Binder design against aspartate carbamoyltransferase

A histidine on one of the target's helices sits in the middle of the site, where its ring can both pack against side chains and form hydrogen bonds. The target is a proteobacterial aspartate carbamoyltransferase, and the binder is a helical miniprotein of 69 residues. All structures and binding effects here come from a prediction model, not from laboratory tests.

Target sequence: MSQTTHVFERTPDGGVQKVVLKDGADPAQLRLVRQHLQDIGDQFAKGDFSGPETIHGHDMPGLEALRQAKPGEMSVKYADLQNGAQLQFIASRPELIHALHSWIGAQLGDHGKDAVEGHSAHHHSMH

Starting binder: SEEEKKREKLKRLLERMYRRYADEAENFSDEEFENFLYALMEILGGAGNPVMRELIREAVEERRKRKKR

The two are predicted to dock like this:
């Protein structure tokens, strides 16, 4: 009974993961969704991808490279959205950007209809 | 078996996430609690996993039993 939509977008320098509450979703979840995404962002910024690894298995595309990123090579930035939250991933090397793109592709495959791919170059406006 | 080990790892992950937010989830209805667990797992990419769906239902039932005490 998902009350959230997940948006994954590949960008030229990394990617974006957004979580947005669906119409009619319980407002009480907004605060917890934001809090959880902040916690996940902090884990990822430290190179801790154990949560996704447990769920997807050791074969998760891109995960090994992401875990091995050196300080300064990848940043993970949290931001509130009006009805949700996002993580922005920015990487300094093509190999890490590719790893982020592979990671996002795997996420889209796993979420089925409760996830969509964002294409800022292909969309008119999401405002 | 390997499947039982994977299931136990998923269960521990779910319980760890729940405990992280336990105070704020304490007063959730059964439906709110179920929706919350789905949101946690969707952020990590696990909501489509059939085993995770079973574990979420079990967690909701276990919570109901605790609240009756």
């Amino acid at each position: 009974m998902s009350q959230t939509t997940h948006v994954f977008e590949r960008t030229p320098d990394g990617g974006v993961q957004k979580v947005v509450l669906k119409d009619g979703a319980d407002p009480a979840q907004l605060r917890l969704v934001r809090q959880h995404l902040q916690d996940i962002g902090d884990q990822f910024a430290k190179g801790d991808f154990s949560g996704p690894e447990t769920i997807h298995g050791h074969d998760m595309p891109g995960l090994e490279a992401l875990r091995q990123a050196k300080p300064g090579e990848m940043s993970v930035k949290y931001a509130d959205l009006q009805n949700g939250a996002q993580l922005q991933f920015i990487a300094s090397r093509p190999e890490l950007i590719h790893a982020l793109h592979s990671w996002i592709g795997a996420q889209l495959g796993d979420h089925g209809k409760d996830a969509v791919e964002g294409h800022s170059a292909h969309h008119h406006s999401m405002h | 078996s390997e499947e039982e080990k994977k299931r136990e790892k998923l269960k521990r992950l779910l319980e760890r996430m729940y405990r992280r937010y336990a105070d704020e989830a304490e007063n959730f209805s059964d439906e709110e609690f179920e929706n919350f667990l789905y949101a946690l797992m969707e952020i990590l990419g696990g909501a489509g996993n059939p085993v995770m769906r079973e574990l979420i239902r079990e967690a909701v039932e276990e919570r109901r039993k605790r609240k009756k005490r």

Substitutions are always in the binder. Each mutant is made from, and compared with, the incumbent, meaning the best design so far.

Binder Ala39 grazes target Thr4, His6 and Val33, and binder Gly46 grazes target Ile55. True or false: A39F+G46L no longer binds as well as the incumbent. Prediction: true, it binds less well. No reliable pose emerges; either larger side chain may crowd the interface.

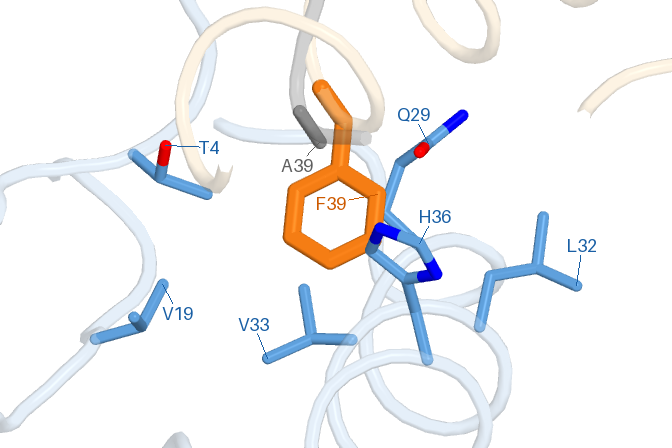
A39F near target Thr4, Leu32, Val33 and His36, with the old side chain gray, the new one orange and target residues blue. Dashes in these pictures mark polar contacts in a single prediction; the text follows the consensus of the predictions, so the two can differ.

Binder Leu40 rests on target His36, and binder Ile43 on target His6, Val19, His36 and Leu37. Is L40F+I43M worth synthesizing for tighter binding? Prediction: probably not; binding looks unchanged. The phenylalanine stays on His36, while the methionine trades His6 for target Val33 and Ile40, apparently an even exchange.

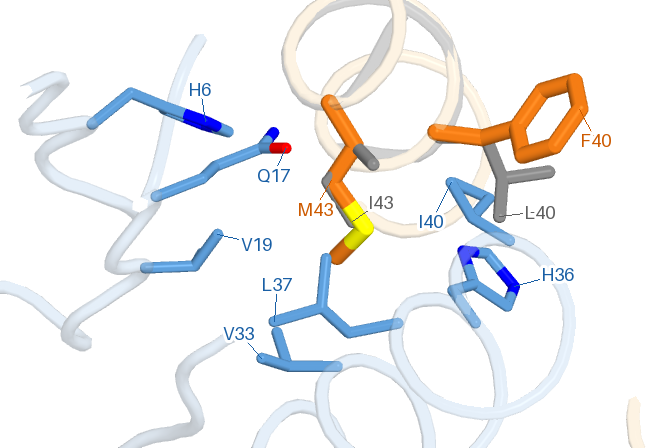
L40F+I43M with target Val19, Val33, His36 and Ile40.

Binder Glu24 forms a salt bridge with target Arg31, binder Glu42 hydrogen-bonds to target Ser2, Thr4 and His6, and binder Ala39 makes little contact. Which binds more tightly, E24D+A39V+E42D or the incumbent? Prediction: neither; they look equivalent. The bridge survives, and the valine meets target Gln3 and Thr4, perhaps offsetting the glutamate's lost hydrogen bonds.

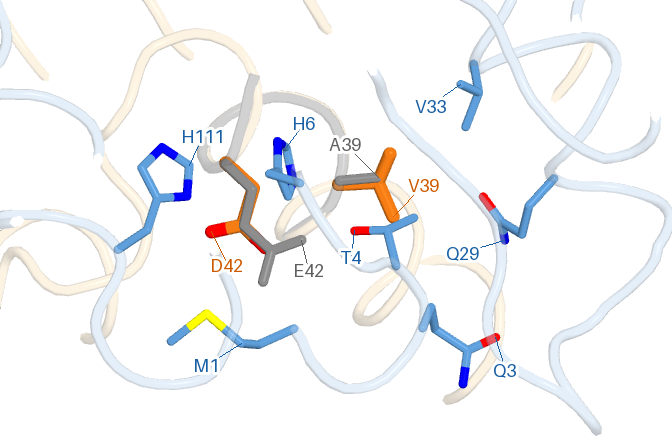
A39V and E42D with target Gln3, Thr4 and His6.

Binder Leu10 and Leu13 cover target Thr54 and Ile55, while binder Leu44 lies against target Ile40, Gly51, Pro52 and Ile55. Is L10I+L13I+L44F better, worse or the same? Prediction: worse, with no dependable pose. All remain hydrophobic, suggesting that shape matters on this patch.

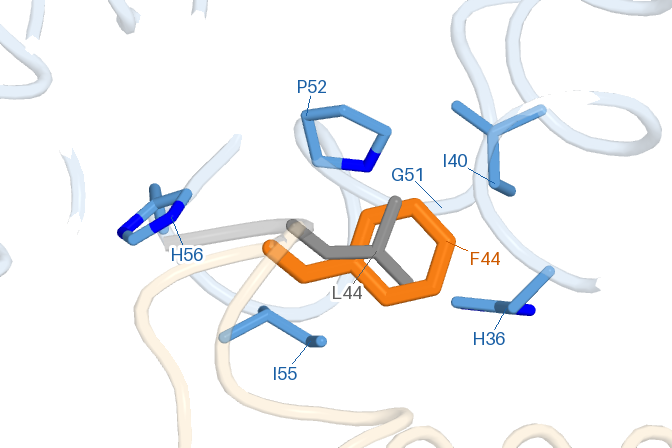
L44F near target Ile40, Pro52 and Ile55.

Binder Glu32 has a backbone hydrogen bond with target Gln29, binder Ala39 skims target Val33, and binder Gly45 skims target His56 and Gln107. True or false: E32L+A39K+G45I weakens binding. Prediction: true, by a large margin. The pose becomes uncertain. A charge beside nonpolar Val33 or bulk in the glycine loop could be responsible.

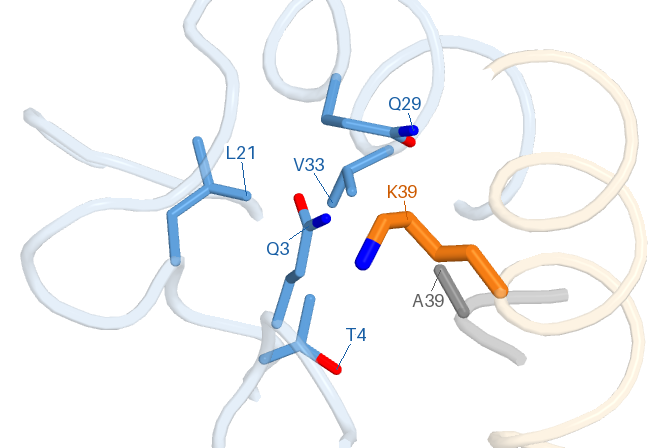
A39K near target Thr4, Leu21 and Val33.

Binder Glu42 hydrogen-bonds to target Ser2, Thr4 and His6. Is E42Q worth making? Prediction: probably not; affinity looks similar. Glutamine keeps the Ser2 and His6 bonds and reaches target His111, so the charge seems dispensable.

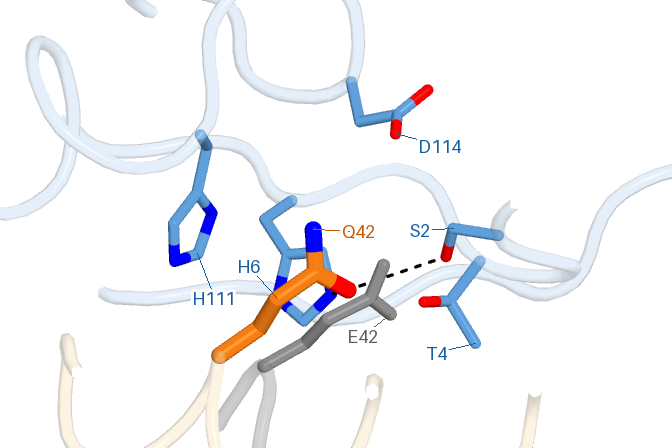
E42Q with target Ser2, His6 and His111.

Binder Glu24 pairs with target Arg31, binder Tyr38 brushes target Met1, and binder Gly45 lies near target His56. Does E24V+Y38R+G45Q or the incumbent bind more tightly? Prediction: the incumbent. The mutant has no trustworthy pose to explain why, though it removes a salt bridge and a flexible glycine.

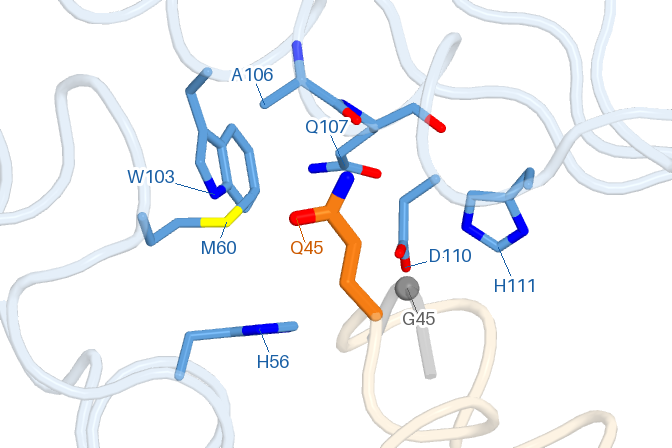
G45Q near target His56, Trp103 and Gln107.

Binder Glu24 bridges to target Arg31, and binder Leu44 packs against target Ile40 and Ile55. Is E24H+L44H better, worse or the same? Prediction: worse. No convincing pose results; a polar ring may suit the leucine's greasy surroundings poorly.

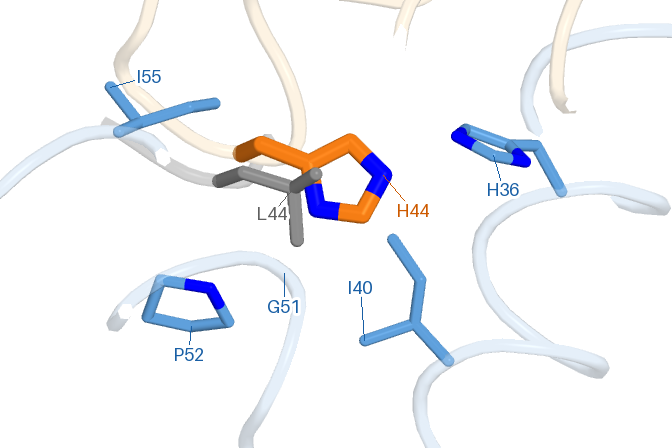
L44H near target Ile40, Pro52 and Ile55.

Binder Phe36 leans on target Leu32, while binder Ala39 scarcely reaches target Val33. True or false: F36M+A39M binds less well than the incumbent. Prediction: false; it binds far better and becomes the incumbent. Both methionines contact Leu32, and the one at 39 also packs against Val33. Flexible, nonpolar chains plausibly fill space that alanine left empty, although the two substitutions' shares are unknown.

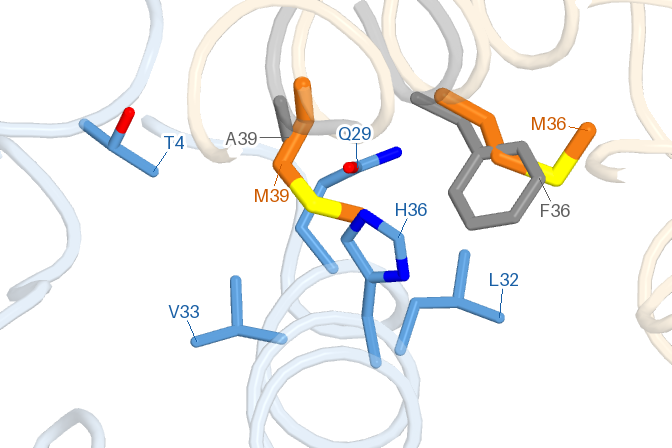
F36M+A39M with target Leu32, Val33 and His36.

Binder Glu32 sits near target Asp26, binder Ile43 contacts target Val19, His36 and Ile40, and binder Leu44 contacts target Ile40, Pro52 and Ile55. Is E32D+I43L+L44Y worth synthesizing? Prediction: no, it probably binds worse. The tyrosine adds a hydrogen bond to target Gln43, but the new leucine loses Ile40 and the backbone bond to target Gln17. The ring may be displacing its neighbors.

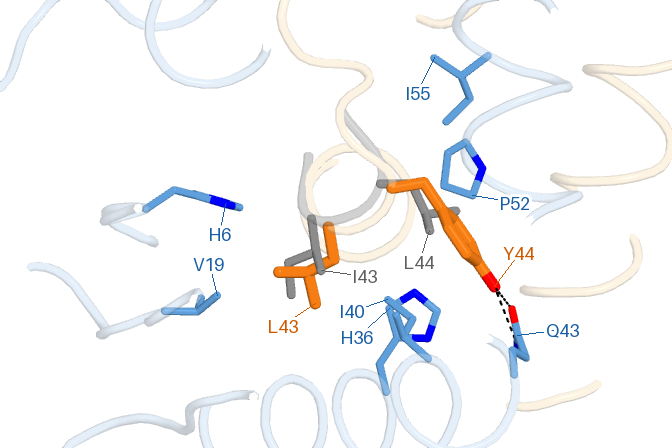
I43L and L44Y with target His36, Ile40, Gln43 and Ile55.

Binder Asn49, in a loop, just brushes target Ile55. Which binds more tightly, N49R or the incumbent? Prediction: neither. Arginine gains a salt bridge with target Asp110 and hydrogen bonds to target Ile55 and His56, but the cost of ordering and desolvating it may cancel the benefit.

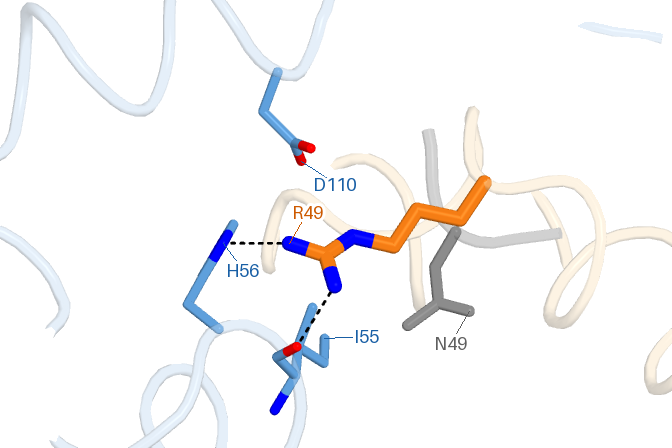
N49R with target Ile55, His56 and Asp110.

Binder Glu24 has a salt bridge to target Arg31 and a hydrogen bond to target Gln35, binder Ala25 lacks steady contact, and binder Asn35 rests on target Gln3. Is E24M+A25M+N35S better, worse or the same? Prediction: better, making it the incumbent. Both methionines pack against target Leu32, and the serine bonds to the backbone of target Met1. Fuller burial of Leu32 may outweigh the lost salt bridge.

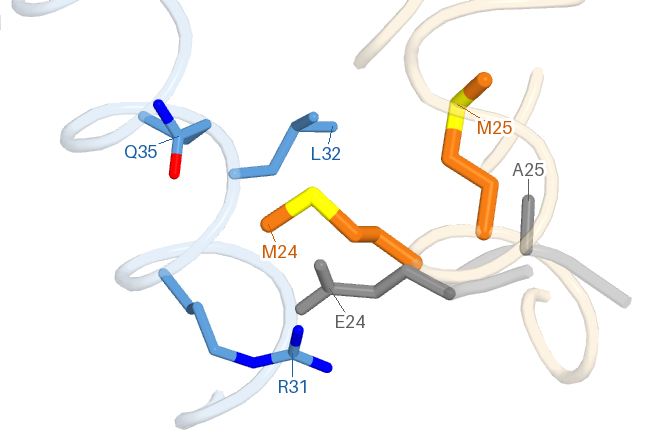
E24M and A25M with target Arg31, Leu32 and Gln35.

Binder Lys9 grazes target Thr54, binder Glu42 bonds to target His6, and binder Ala47 touches target Asp110 and His111. True or false: K9D+E42D+A47H weakens binding. Prediction: false; it binds just as well. The His6 bond disappears and the new histidine touches only His111, suggesting that these peripheral contacts count for little.

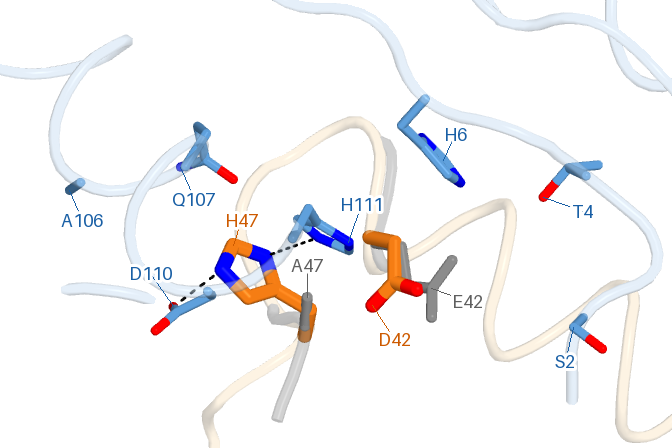
E42D and A47H with target His6, Asp110 and His111.

Binder Ile43 packs against target Val19, His36 and Ile40, with a backbone bond to target Gln17. Is I43V worth making? Prediction: yes, it likely binds more tightly, and it takes over as incumbent. Valine keeps the bond and trades Val19 for target Leu37, while binder Met39 gains target His36. The smaller side chain may let the helix settle more snugly.

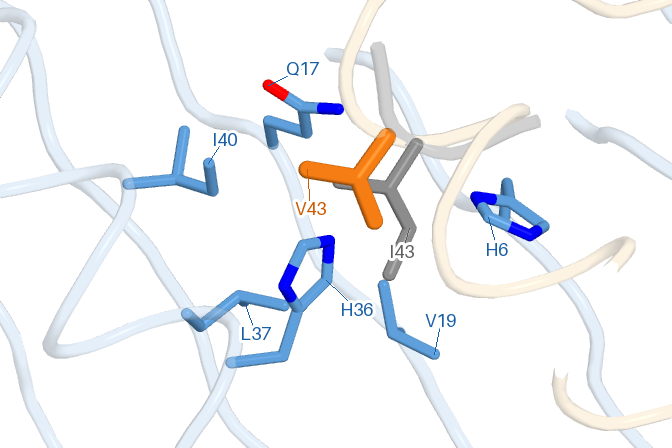
I43V with target Gln17, His36, Leu37 and Ile40.

Binder Arg12, Asp30 and Arg66 have no lasting contact with the target. Does R12E+D30V+R66A or the incumbent bind more tightly? Prediction: they look equivalent. The replacements also stay clear of the target, which probably explains the tie.

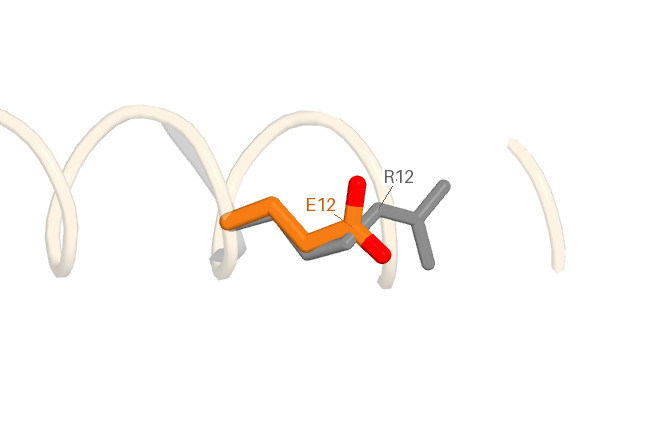
R12E, with no target residue close enough to draw.

Binder Met25 covers target Leu32, binder Phe28 lies on target Ala28 and Gln29, and the backbone of binder Gly45 bonds to target His56. Is M25F+F28N+G45H better, worse or the same? Prediction: much worse. Positions 25 and 28 lose contact, while the histidine meets target His6, Phe8 and Gln107. Lost packing and a shifted loop could both contribute.

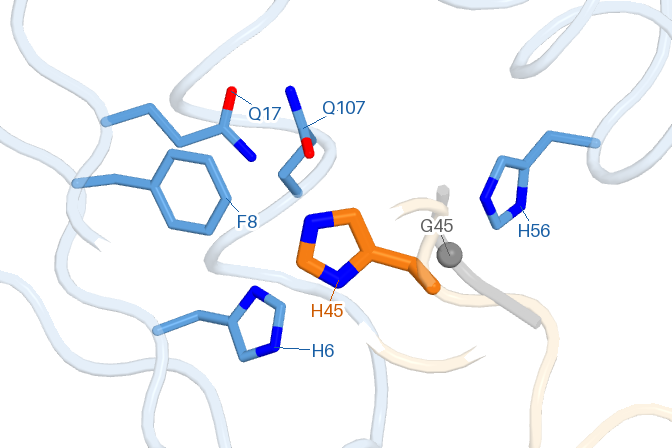
G45H near target His6, Phe8, His56 and Gln107, with the old binder laid onto the new pose.

Binder Glu34 makes no steady contact, while binder Glu42 bonds to target His6 and lies near target Asp114. True or false: E34K+E42G binds less well. Prediction: false; binding holds level. The lysine stays clear and the glycine's backbone bonds to target His111. Relief of charge repulsion may offset the lost His6 bond.

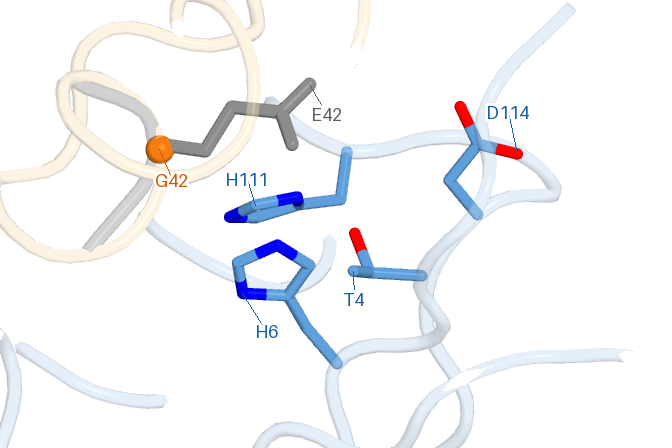
E42G with target His6, His111 and Asp114.

Binder Leu13 packs against target Gly51, Thr54 and Ile55, binder Arg20 pairs with target Asp39, and binder Met39 spans target Thr4, Leu32, Val33 and His36. Is L13H+R20D+M39I worth synthesizing? Prediction: no, it binds far worse. The histidine hardly makes contact, the salt bridge vanishes, and the isoleucine reaches only Thr4. Any of these losses could matter.

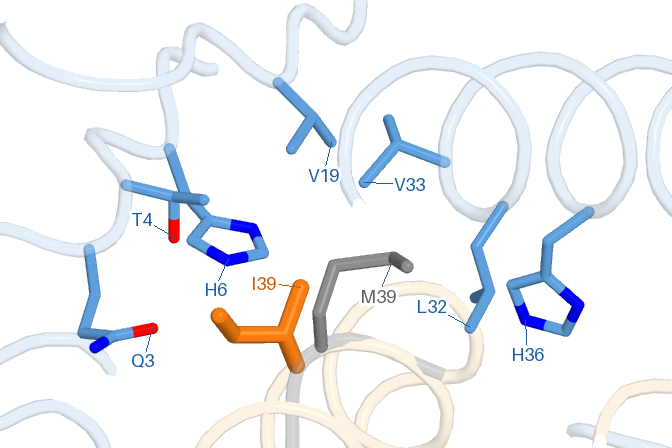
M39I with target Thr4, Leu32, Val33 and His36.

The best design carries E24M+A25M+N35S+F36M+A39M+I43V. It has a confidently modelled interface and is predicted to bind far better than the starting binder.

Final binder: SEEEKKREKLKRLLERMYRRYADMMENFSDEEFESMLYMLMEVLGGAGNPVMRELIREAVEERRKRKKR

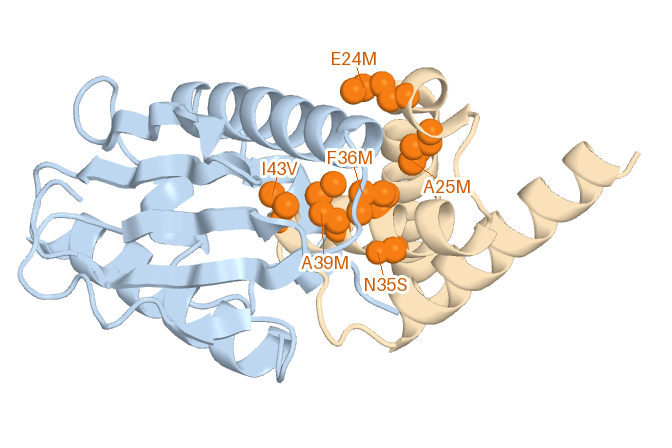
The final complex, with the target pale blue, the binder pale orange and the changed side chains as orange spheres.

What does this target want? The predictions favor nonpolar packing around its Leu32, Val33 and His36, supplied by methionines at binder positions 24, 25, 36 and 39 together with binder Leu40. A compact valine suits position 43, against target Leu37 and Ile40. Leucines at binder positions 10, 13 and 44 cover the patch around target Ile55, and binder Phe28 covers target Ala28 and Gln29. Binder Arg20 and Tyr21 provide polar partners for target Asp39.

The predictions disfavor rings at binder position 44, replacing binder Gly45, and phenylalanine, lysine or isoleucine at position 39, though each appeared only alongside other substitutions. Position 42 tolerates aspartate, glutamine and glycine, and extra polar contacts from position 49 bring no computed gain.